Substitutions in a nanobody directed at a protein adenylyltransferase

The starting design was a 112-residue nanobody (VHH), modelled against a protein adenylyltransferase with all three CDRs in contact. All structures and binding effects described here were computed; none were measured. Residues are numbered sequentially along each chain, not by an antibody scheme.

Target, possibly one domain of the full protein: MATEDISTRLAQLKPKLEQEYPISELGIFGSYARGEQQPDSDLDILVAFDKPVTLFDLVRLENELTEELGIEVDLVTKDSLKPRVESRVRDDLVML

Starting design: EVQLVESGGGLVQAGGSLRLSCVASGIISPNTALAWYRQPPGNERDWVATIKGVLKEYADSVKGRFTVSRDNAKNTLYLQMNSLEPEDTATYYCWDLKRRIWGQGTLVTVSS

Backbone model:
């Protein structure tokens, strides 16, 4: 699936997800953002929240995205990135 | 087709330490959420700890005593248990939150 199609699908889902989760940022990075994905590549999604969530909430969101997009999603929180790694992620990032 | 196999359980004196392992037979993404649960004799399974990538969460009853970790190269989840108490006696299970599969369990008995 092309990155542009995934971005469109995710943007369509975003309003619903924002009703269920305190999402403040949502974007695609990694191989899909660069157009370098293989058929079995995971979809890397960066998320930030404006209120604390549990790991159970994070896994629920990740599973929901995987089901909706039909692609294995690796959901990564902005908080979990070191500053140097965050900078590299931001260089690839396709914000929604 | 992921299977989870726990090991490292046994009998230990109160105040002692034990390290549990959970080996996955299939490929698990480093970012997949994995958890430890425990079932005390005659009771329901209680959550112990969860790890997802670098993120870790613990039940209040084990904070400061237990550490969850993983070795992605070995597809292995660990639980380091220190300062063990008789109340920690249970069968310990690993759980894959995505695939919803349990391991077979490993028994830990803490004697006073």
């Amino acid at each position: 699936m092309a990155t542009e199609d995934i971005s469109t699908r995710l943007a369509q889902l975003k309003p619903k997800l924002e009703q269920e989760y305190p999402i403040s940022e949502l974007g695609i990075f990694g191989s899909y953002a660069r157009g370098e994905q293989q058929p079995d590549s995971d979809l890397d999604i960066l998320v930030a929240f404006d209120k604390p969530v549990t790991l159970f909430d994070l896994v629920r969101l990740e599973n929901e995205l995987t089901e909706e997009l039909g692609i294995e999603v690796d959901l990564v929180t902005k908080d979990s990135l070191k500053p140097r790694v965050e900078s590299r992620v931001r260089d690839d990032l396709v914000m929604l | 087709e992921v299977q989870l196999v726990e090991s490292g359980g046994g009998l230990v004196q109160a105040g002692g330490s034990l390290r549990l392992s959970c080996v996955a037979s299939g490929i698990i993404s480093p970012n997949t959420a994995l958890a430890w649960y425990r079932q005390p004799p005659g009771n329901e399974r209680d959550w112990v700890a969860t790890i997802k990538g670098v993120l870790k969460e613990y039940a209040d009853s084990v904070k400061g005593r237990f550490t969850v970790s993983r070795d992605n190269a070995k597809n292995t989840l660990y639980l380091q248990m220190n300062s063990l108490e008789p109340e920690d006696t249970a069968t310990y299970y690993c759980w894959d939150l995505k695939r919803r599969i349990w391991g077979q369990g490993t028994l830990v008995t803490v004697s006073s």

CDR2 covered a largely hydrophobic, helical surface. Binder T50, L55 and E57 all lay against the target's own L55, and E57 also touched target T54 and hydrogen-bonded to the target L55 backbone. Binder V54 and L55 met target S80, while binder K52 rested on target L58 and formed a salt bridge with target E62. In CDR1, N31 sat against a target strand at D74 and L75. In CDR3, L97 contacted target V59, and K98 paired with target E72. Each round altered the best design so far, called the working design, and was compared with it.

Round 1. S29P and N31W were made together in CDR1. S29 had only grazed target D74, whereas N31 lay against it and hydrogen-bonded to the target L75 backbone. The variant was predicted to bind less strongly than the working design and was dropped. P29 had no persistent contact, and W31 stayed on D74 without the hydrogen bond, although binder K52 gained contact with target L55. A bulky indole may suit this acidic spot poorly, or proline may have constrained the loop; the effects could not be separated.

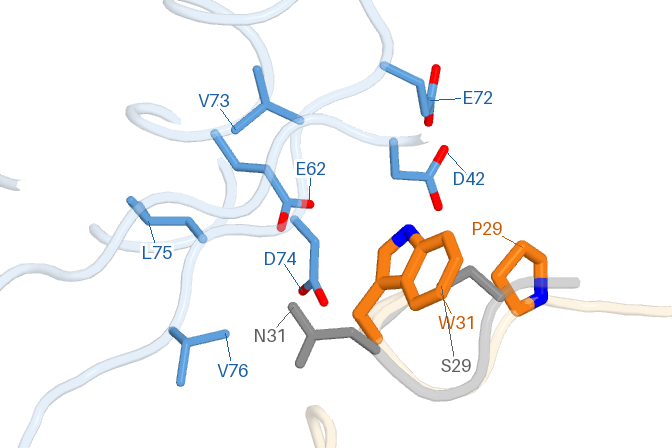
S29P and N31W near target D42, E72, D74 and L75, with old side chains in gray, new ones in orange and target residues in blue. Only one of the repeated predictions is pictured each time, with dashes for its possible hydrogen bonds; some don't hold up in repeat predictions, and the text doesn't count them.

Round 2. P30R replaced a CDR1 proline that had no lasting contact with the target. The substitution was classed as roughly neutral for predicted affinity and was not kept. R30 found no partner either, which probably explains the result. The hydrogen bond from binder N31 to the target L75 backbone disappeared at no evident cost.

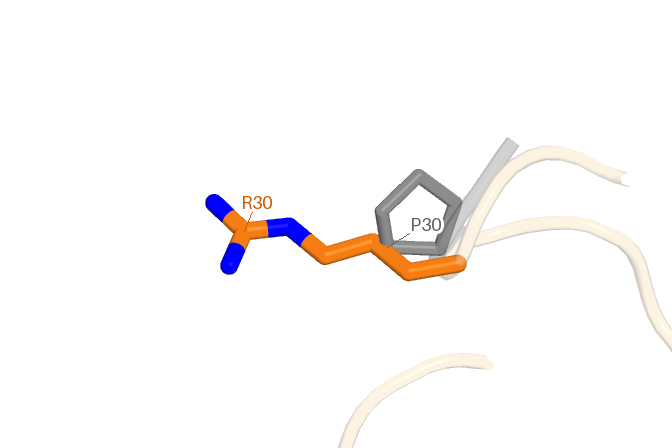
P30R, with no target residue close enough to be drawn.

Round 3. K56I changed a CDR2 lysine that merely brushed target L55. Its computed effect on binding was judged about neutral, and the working design stayed as it was. I56 was just as peripheral, apparently too far from the hydrophobic surface for a nonpolar side chain to help.

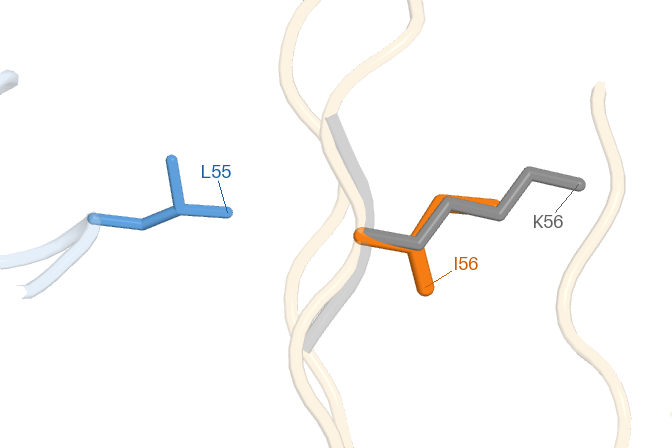
K56I beside target L55.

Round 4. T50I altered a CDR2 threonine resting on target L55. It strengthened predicted binding and entered the working design. I50 kept that contact and also reached target F56. Isoleucine retains the β-branching of threonine but is larger and lacks the hydroxyl, so it probably covered these nonpolar helix residues more completely.

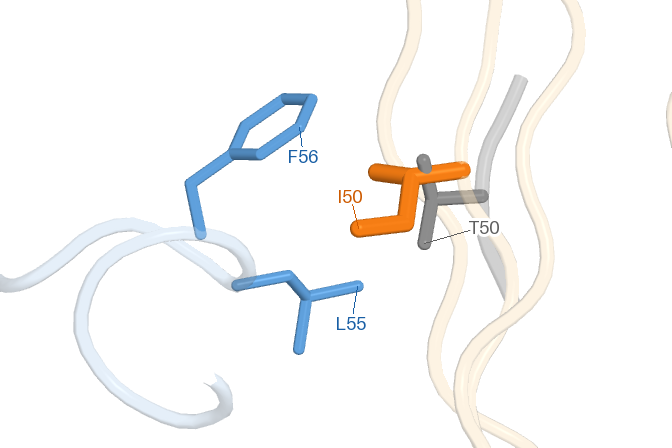
T50I with target L55 and F56.

Round 5. K98R replaced the CDR3 lysine that formed a salt bridge with target E72. The swap gave a stronger predicted binder and was carried forward. R98 bridged target E62 as well as E72, and hydrogen-bonded to target N63 and the target V73 backbone. Binder K52 also gained a salt bridge with target D74 and a hydrogen bond to the target L75 backbone. The charge was unchanged, so the benefit likely came from the guanidinium group, which can donate hydrogen bonds to helix and strand at once.

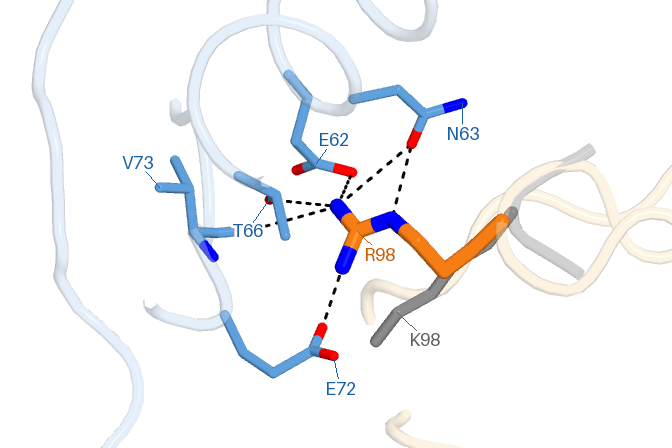
K98R among target E62, N63, T66, E72 and V73.

Round 6. E57P changed the CDR2 glutamate that lay along target T54 and L55 and hydrogen-bonded to the L55 backbone. The modelled complex appeared far less stable than that of the working design, and the variant was discarded. It could not be placed reliably on the target, so no new contacts could be read. Proline has no polar side chain to preserve the hydrogen bond and may also have distorted the binder backbone.

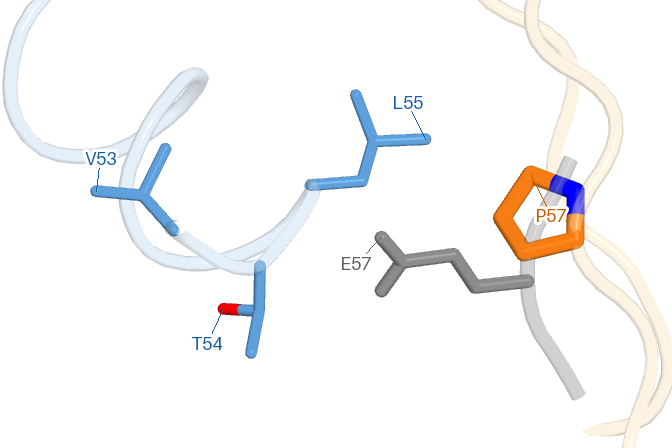
E57P near target V53, T54 and L55.

Round 7. I50T was combined with R100E in CDR3. I50 had contacted target L55 and F56, while R100 had only skimmed target E67. Predicted binding was weaker, and neither substitution was retained. T50 no longer reached F56, and E100 made no consistent contact. Binder A33 also lost touch with target V59, and the binder L97 backbone lost a hydrogen bond to target N63. Undoing round 4 probably accounted for some of the decline, though a negative charge near an acidic surface may have contributed.

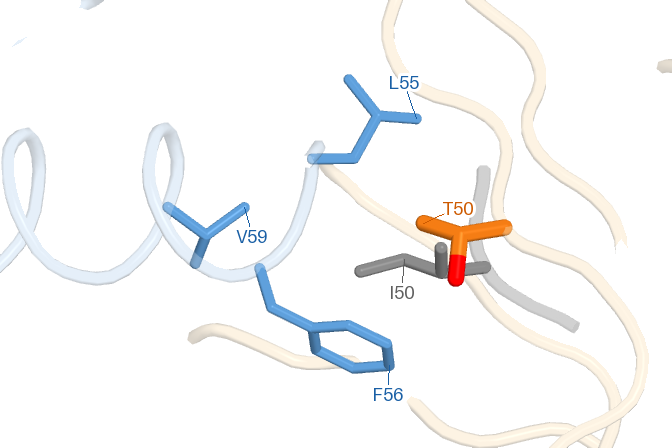
I50T with target L55, F56 and V59.

Round 8. T32R in CDR1 was paired with K56I. T32 had no regular partner on the target, and K56 was at the fringe of target L55. The pair was classed as enhancing predicted affinity, and both joined the working design. R32 formed a salt bridge with target E72, while I56 remained marginal. Because K56I alone had changed little in round 3, the gain most likely came from arginine reaching a carboxylate that threonine could not.

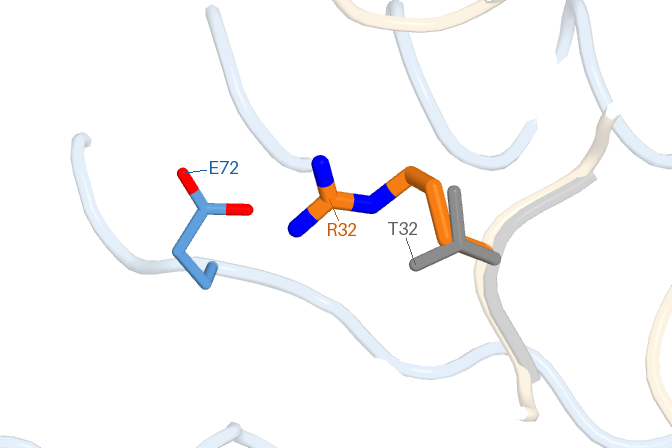
T32R with target E72.

Round 9. I56K and R98K restored the original lysines. I56 had been in slight contact with target L55; R98 had engaged target E62, N63, T66, E72 and the V73 backbone. The computed effect was unfavorable, so the working design was unchanged. K56 was again peripheral, and K98 kept only E72 and the V73 backbone. Binder R32 lost its salt bridge with E72, although binder N31 regained its bond to the target L75 backbone. Together with rounds 3 and 5, this pointed to the loss of R98 as the main cause.

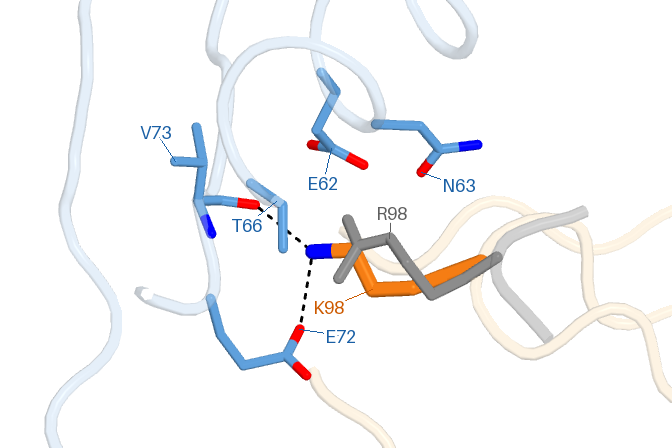
R98K among target E62, N63, T66, E72 and V73.

Round 10. L97Y and R98T changed adjacent CDR3 residues. L97 had lain against target F56 and V59, with its backbone hydrogen-bonded to target N63, and R98 had spanned target E62 and E72. The pair greatly weakened predicted binding and was rejected. Y97 retained only V59, and T98 scarcely reached either glutamate. Binder K52 lost target D74, and binder L55 lost target S80. New bonds from binder N31 to the target L75 backbone and from binder R32 to target D42 did not compensate. Threonine was probably too short and lacked the charge, but tyrosine may also have fitted poorly.

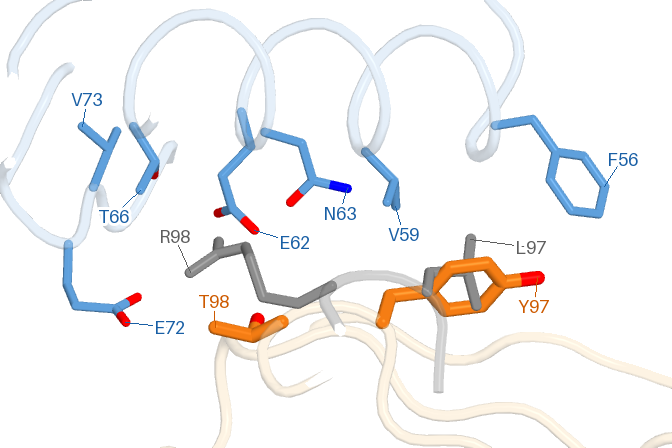
L97Y and R98T with target F56, V59, E62, N63 and E72.

Round 11. I50Q and E57N were introduced in CDR2, where I50 had covered target L55 and F56, and E57 had touched target T54 and bonded to the target L55 backbone. The result was a much poorer predicted binder, which was set aside. No dependable binding arrangement emerged. Glutamine would bring a polar amide onto a nonpolar patch, and the shorter, uncharged asparagine might miss the backbone bond; either could have been responsible.

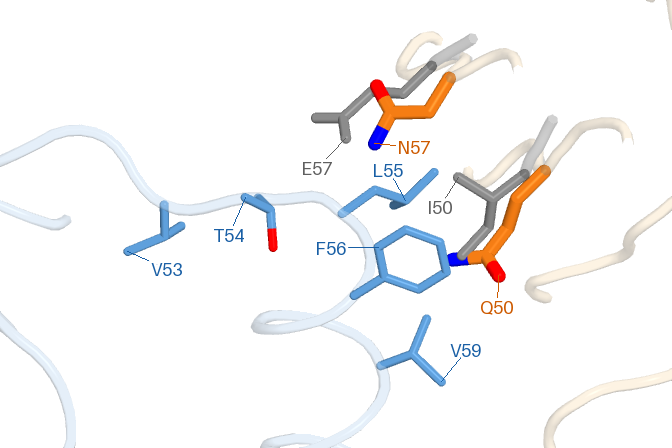
I50Q and E57N near target T54, L55, F56 and V59.

Round 12. I50Y and R98S replaced the isoleucine on target L55 and F56 and the arginine between target E62 and E72. In the model, the complex appeared far less stable, and the variant was not kept. Its position on the target was too uncertain to assign contacts. Serine could hardly reproduce the arginine's interactions, and tyrosine may have been too large, but their separate effects remained unknown.

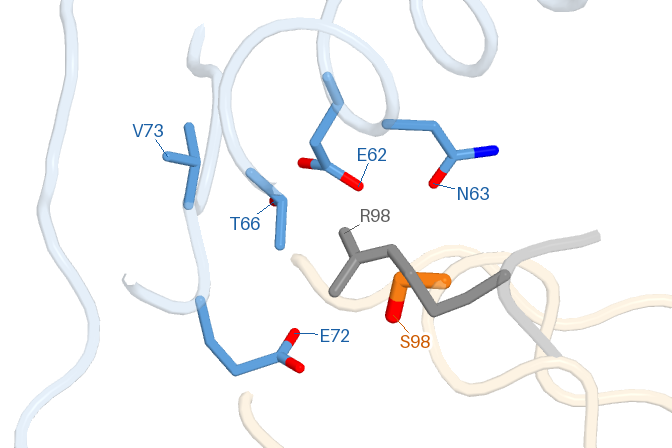
R98S near target E62, N63, T66, E72 and V73.

Round 13. R98P alone changed the arginine that linked target E62, N63 and T66 to target E72 and V73. The variant was predicted to bind far less strongly and was dropped. P98 came only into faint contact with E62 and N63, and the binder L97 backbone lost its bond to N63, although binder N31 recovered its bond to the target L75 backbone. Loss of the long cationic side chain likely mattered, perhaps compounded by proline reshaping the loop.

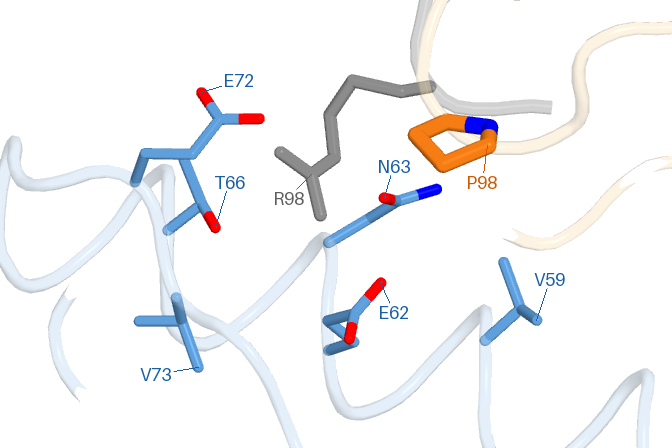
R98P with target V59, E62, N63, T66, E72 and V73.

Round 14. L97R replaced the leucine that contacted target F56 and V59 and bonded through its backbone to target N63. It was classed as strongly reducing predicted affinity, and leucine was retained. R97 lay against V59 and N63 but lost F56 and the backbone bond. Binder R32 lost its salt bridge with target E72, and binder R98 its hydrogen bond to N63, despite added contact of binder I50 with V59 and of R98 with E72. A charge on this hydrophobic patch, with no acidic partner, probably unsettled the surrounding interactions.

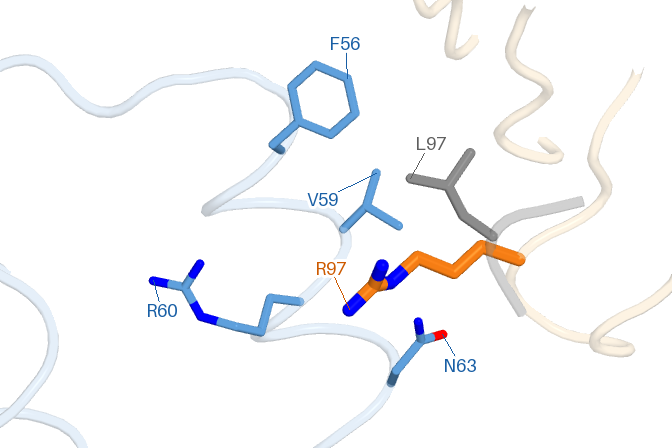
L97R with target F56, V59, R60 and N63.

Round 15. N31R changed the CDR1 asparagine that now both touched and hydrogen-bonded to target D74. The computed effect on binding was close to neutral, so N31 stayed. R31 remained against D74 and formed a salt bridge with it. Exchanging one polar interaction for another may have offered little, particularly as binder K52 already paired with that aspartate.

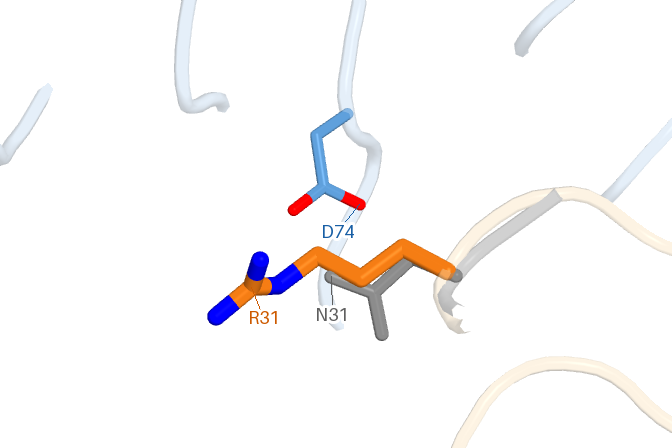
N31R with target D74.

Round 16. S29R replaced a CDR1 serine that by this stage had no sustained target contact. It strengthened predicted binding and was adopted. R29 hydrogen-bonded to the target D40 backbone and formed a salt bridge with target D42. Binder R32 also paired with D42, while binder L55 lost contact with target S80. The long side chain appeared to extend the interface onto an acidic loop beyond the reach of serine.

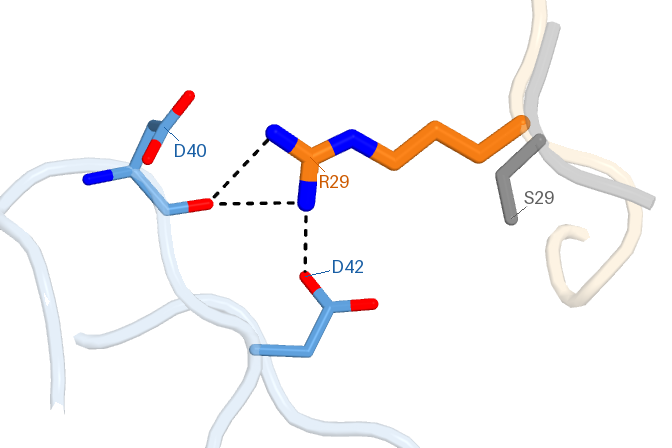
S29R with target D40 and D42.

Round 17. I50L exchanged the isoleucine on target L55 and F56 for its isomer. The swap left a weaker predicted binder, and isoleucine was kept. L50 touched the same target residues, so the contacts did not explain the difference. The β-branched shape may simply have fitted better.

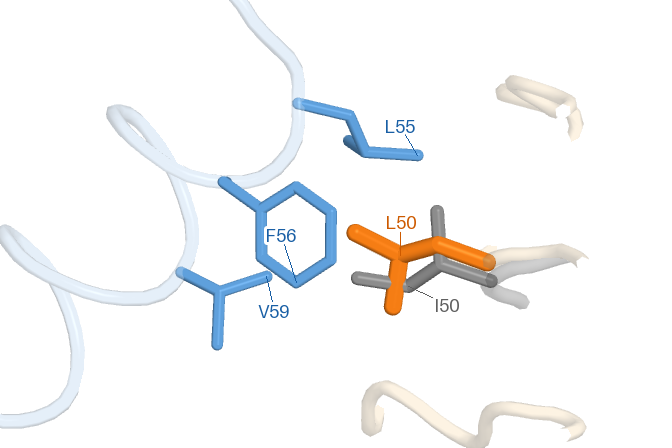
I50L with target L55, F56 and V59.

The best design overall was that of round 16, carrying S29R, T32R, T50I, K56I and K98R. It was predicted to bind far better than the starting design, and its interface was modelled with confidence.

Final design: EVQLVESGGGLVQAGGSLRLSCVASGIIRPNRALAWYRQPPGNERDWVAIIKGVLIEYADSVKGRFTVSRDNAKNTLYLQMNSLEPEDTATYYCWDLRRRIWGQGTLVTVSS

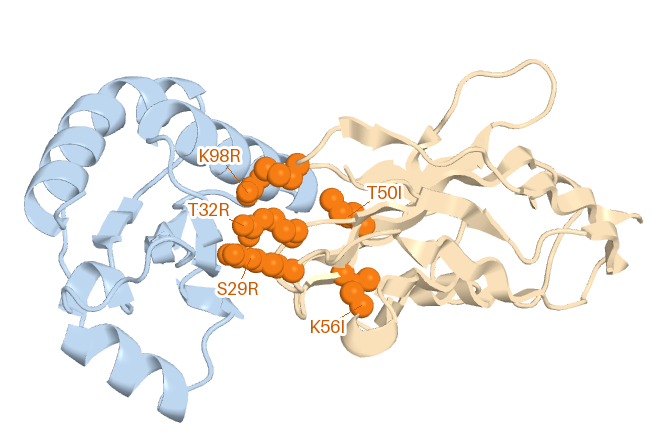
The whole final complex, with the target in pale blue, the binder in pale orange and side chains that differ from the start as orange spheres.

The predictions favored a nonpolar core flanked by well-placed positive charges. The target's helical patch of L55, F56 and V59 was best served by isoleucine at binder position 50 and leucine at 97, with binder A33, framework W47 and L55 also in contact. Binder E57, bonded to the target L55 backbone, was best left unchanged. On the acidic side, the models preferred arginine at binder position 98 to span target E62 and E72, at 32 to reach target E72 and D42, and at 29 to engage the target D40–D42 loop. Binder K52, never varied, paired with target E62 and D74.

Added charge appeared useful only where it made a new connection: arginine at binder position 30 or 31 brought no predicted gain, and position 56 accepted lysine or isoleucine alike. The predictions argued against arginine at 97, proline at 57 or 98, and even the conservative substitutions I50L and R98K. Polar or aromatic residues at 50, tyrosine at 97 and small residues at 98 also appeared in poorer designs, though apart from the original T50 they were seen only alongside other substitutions.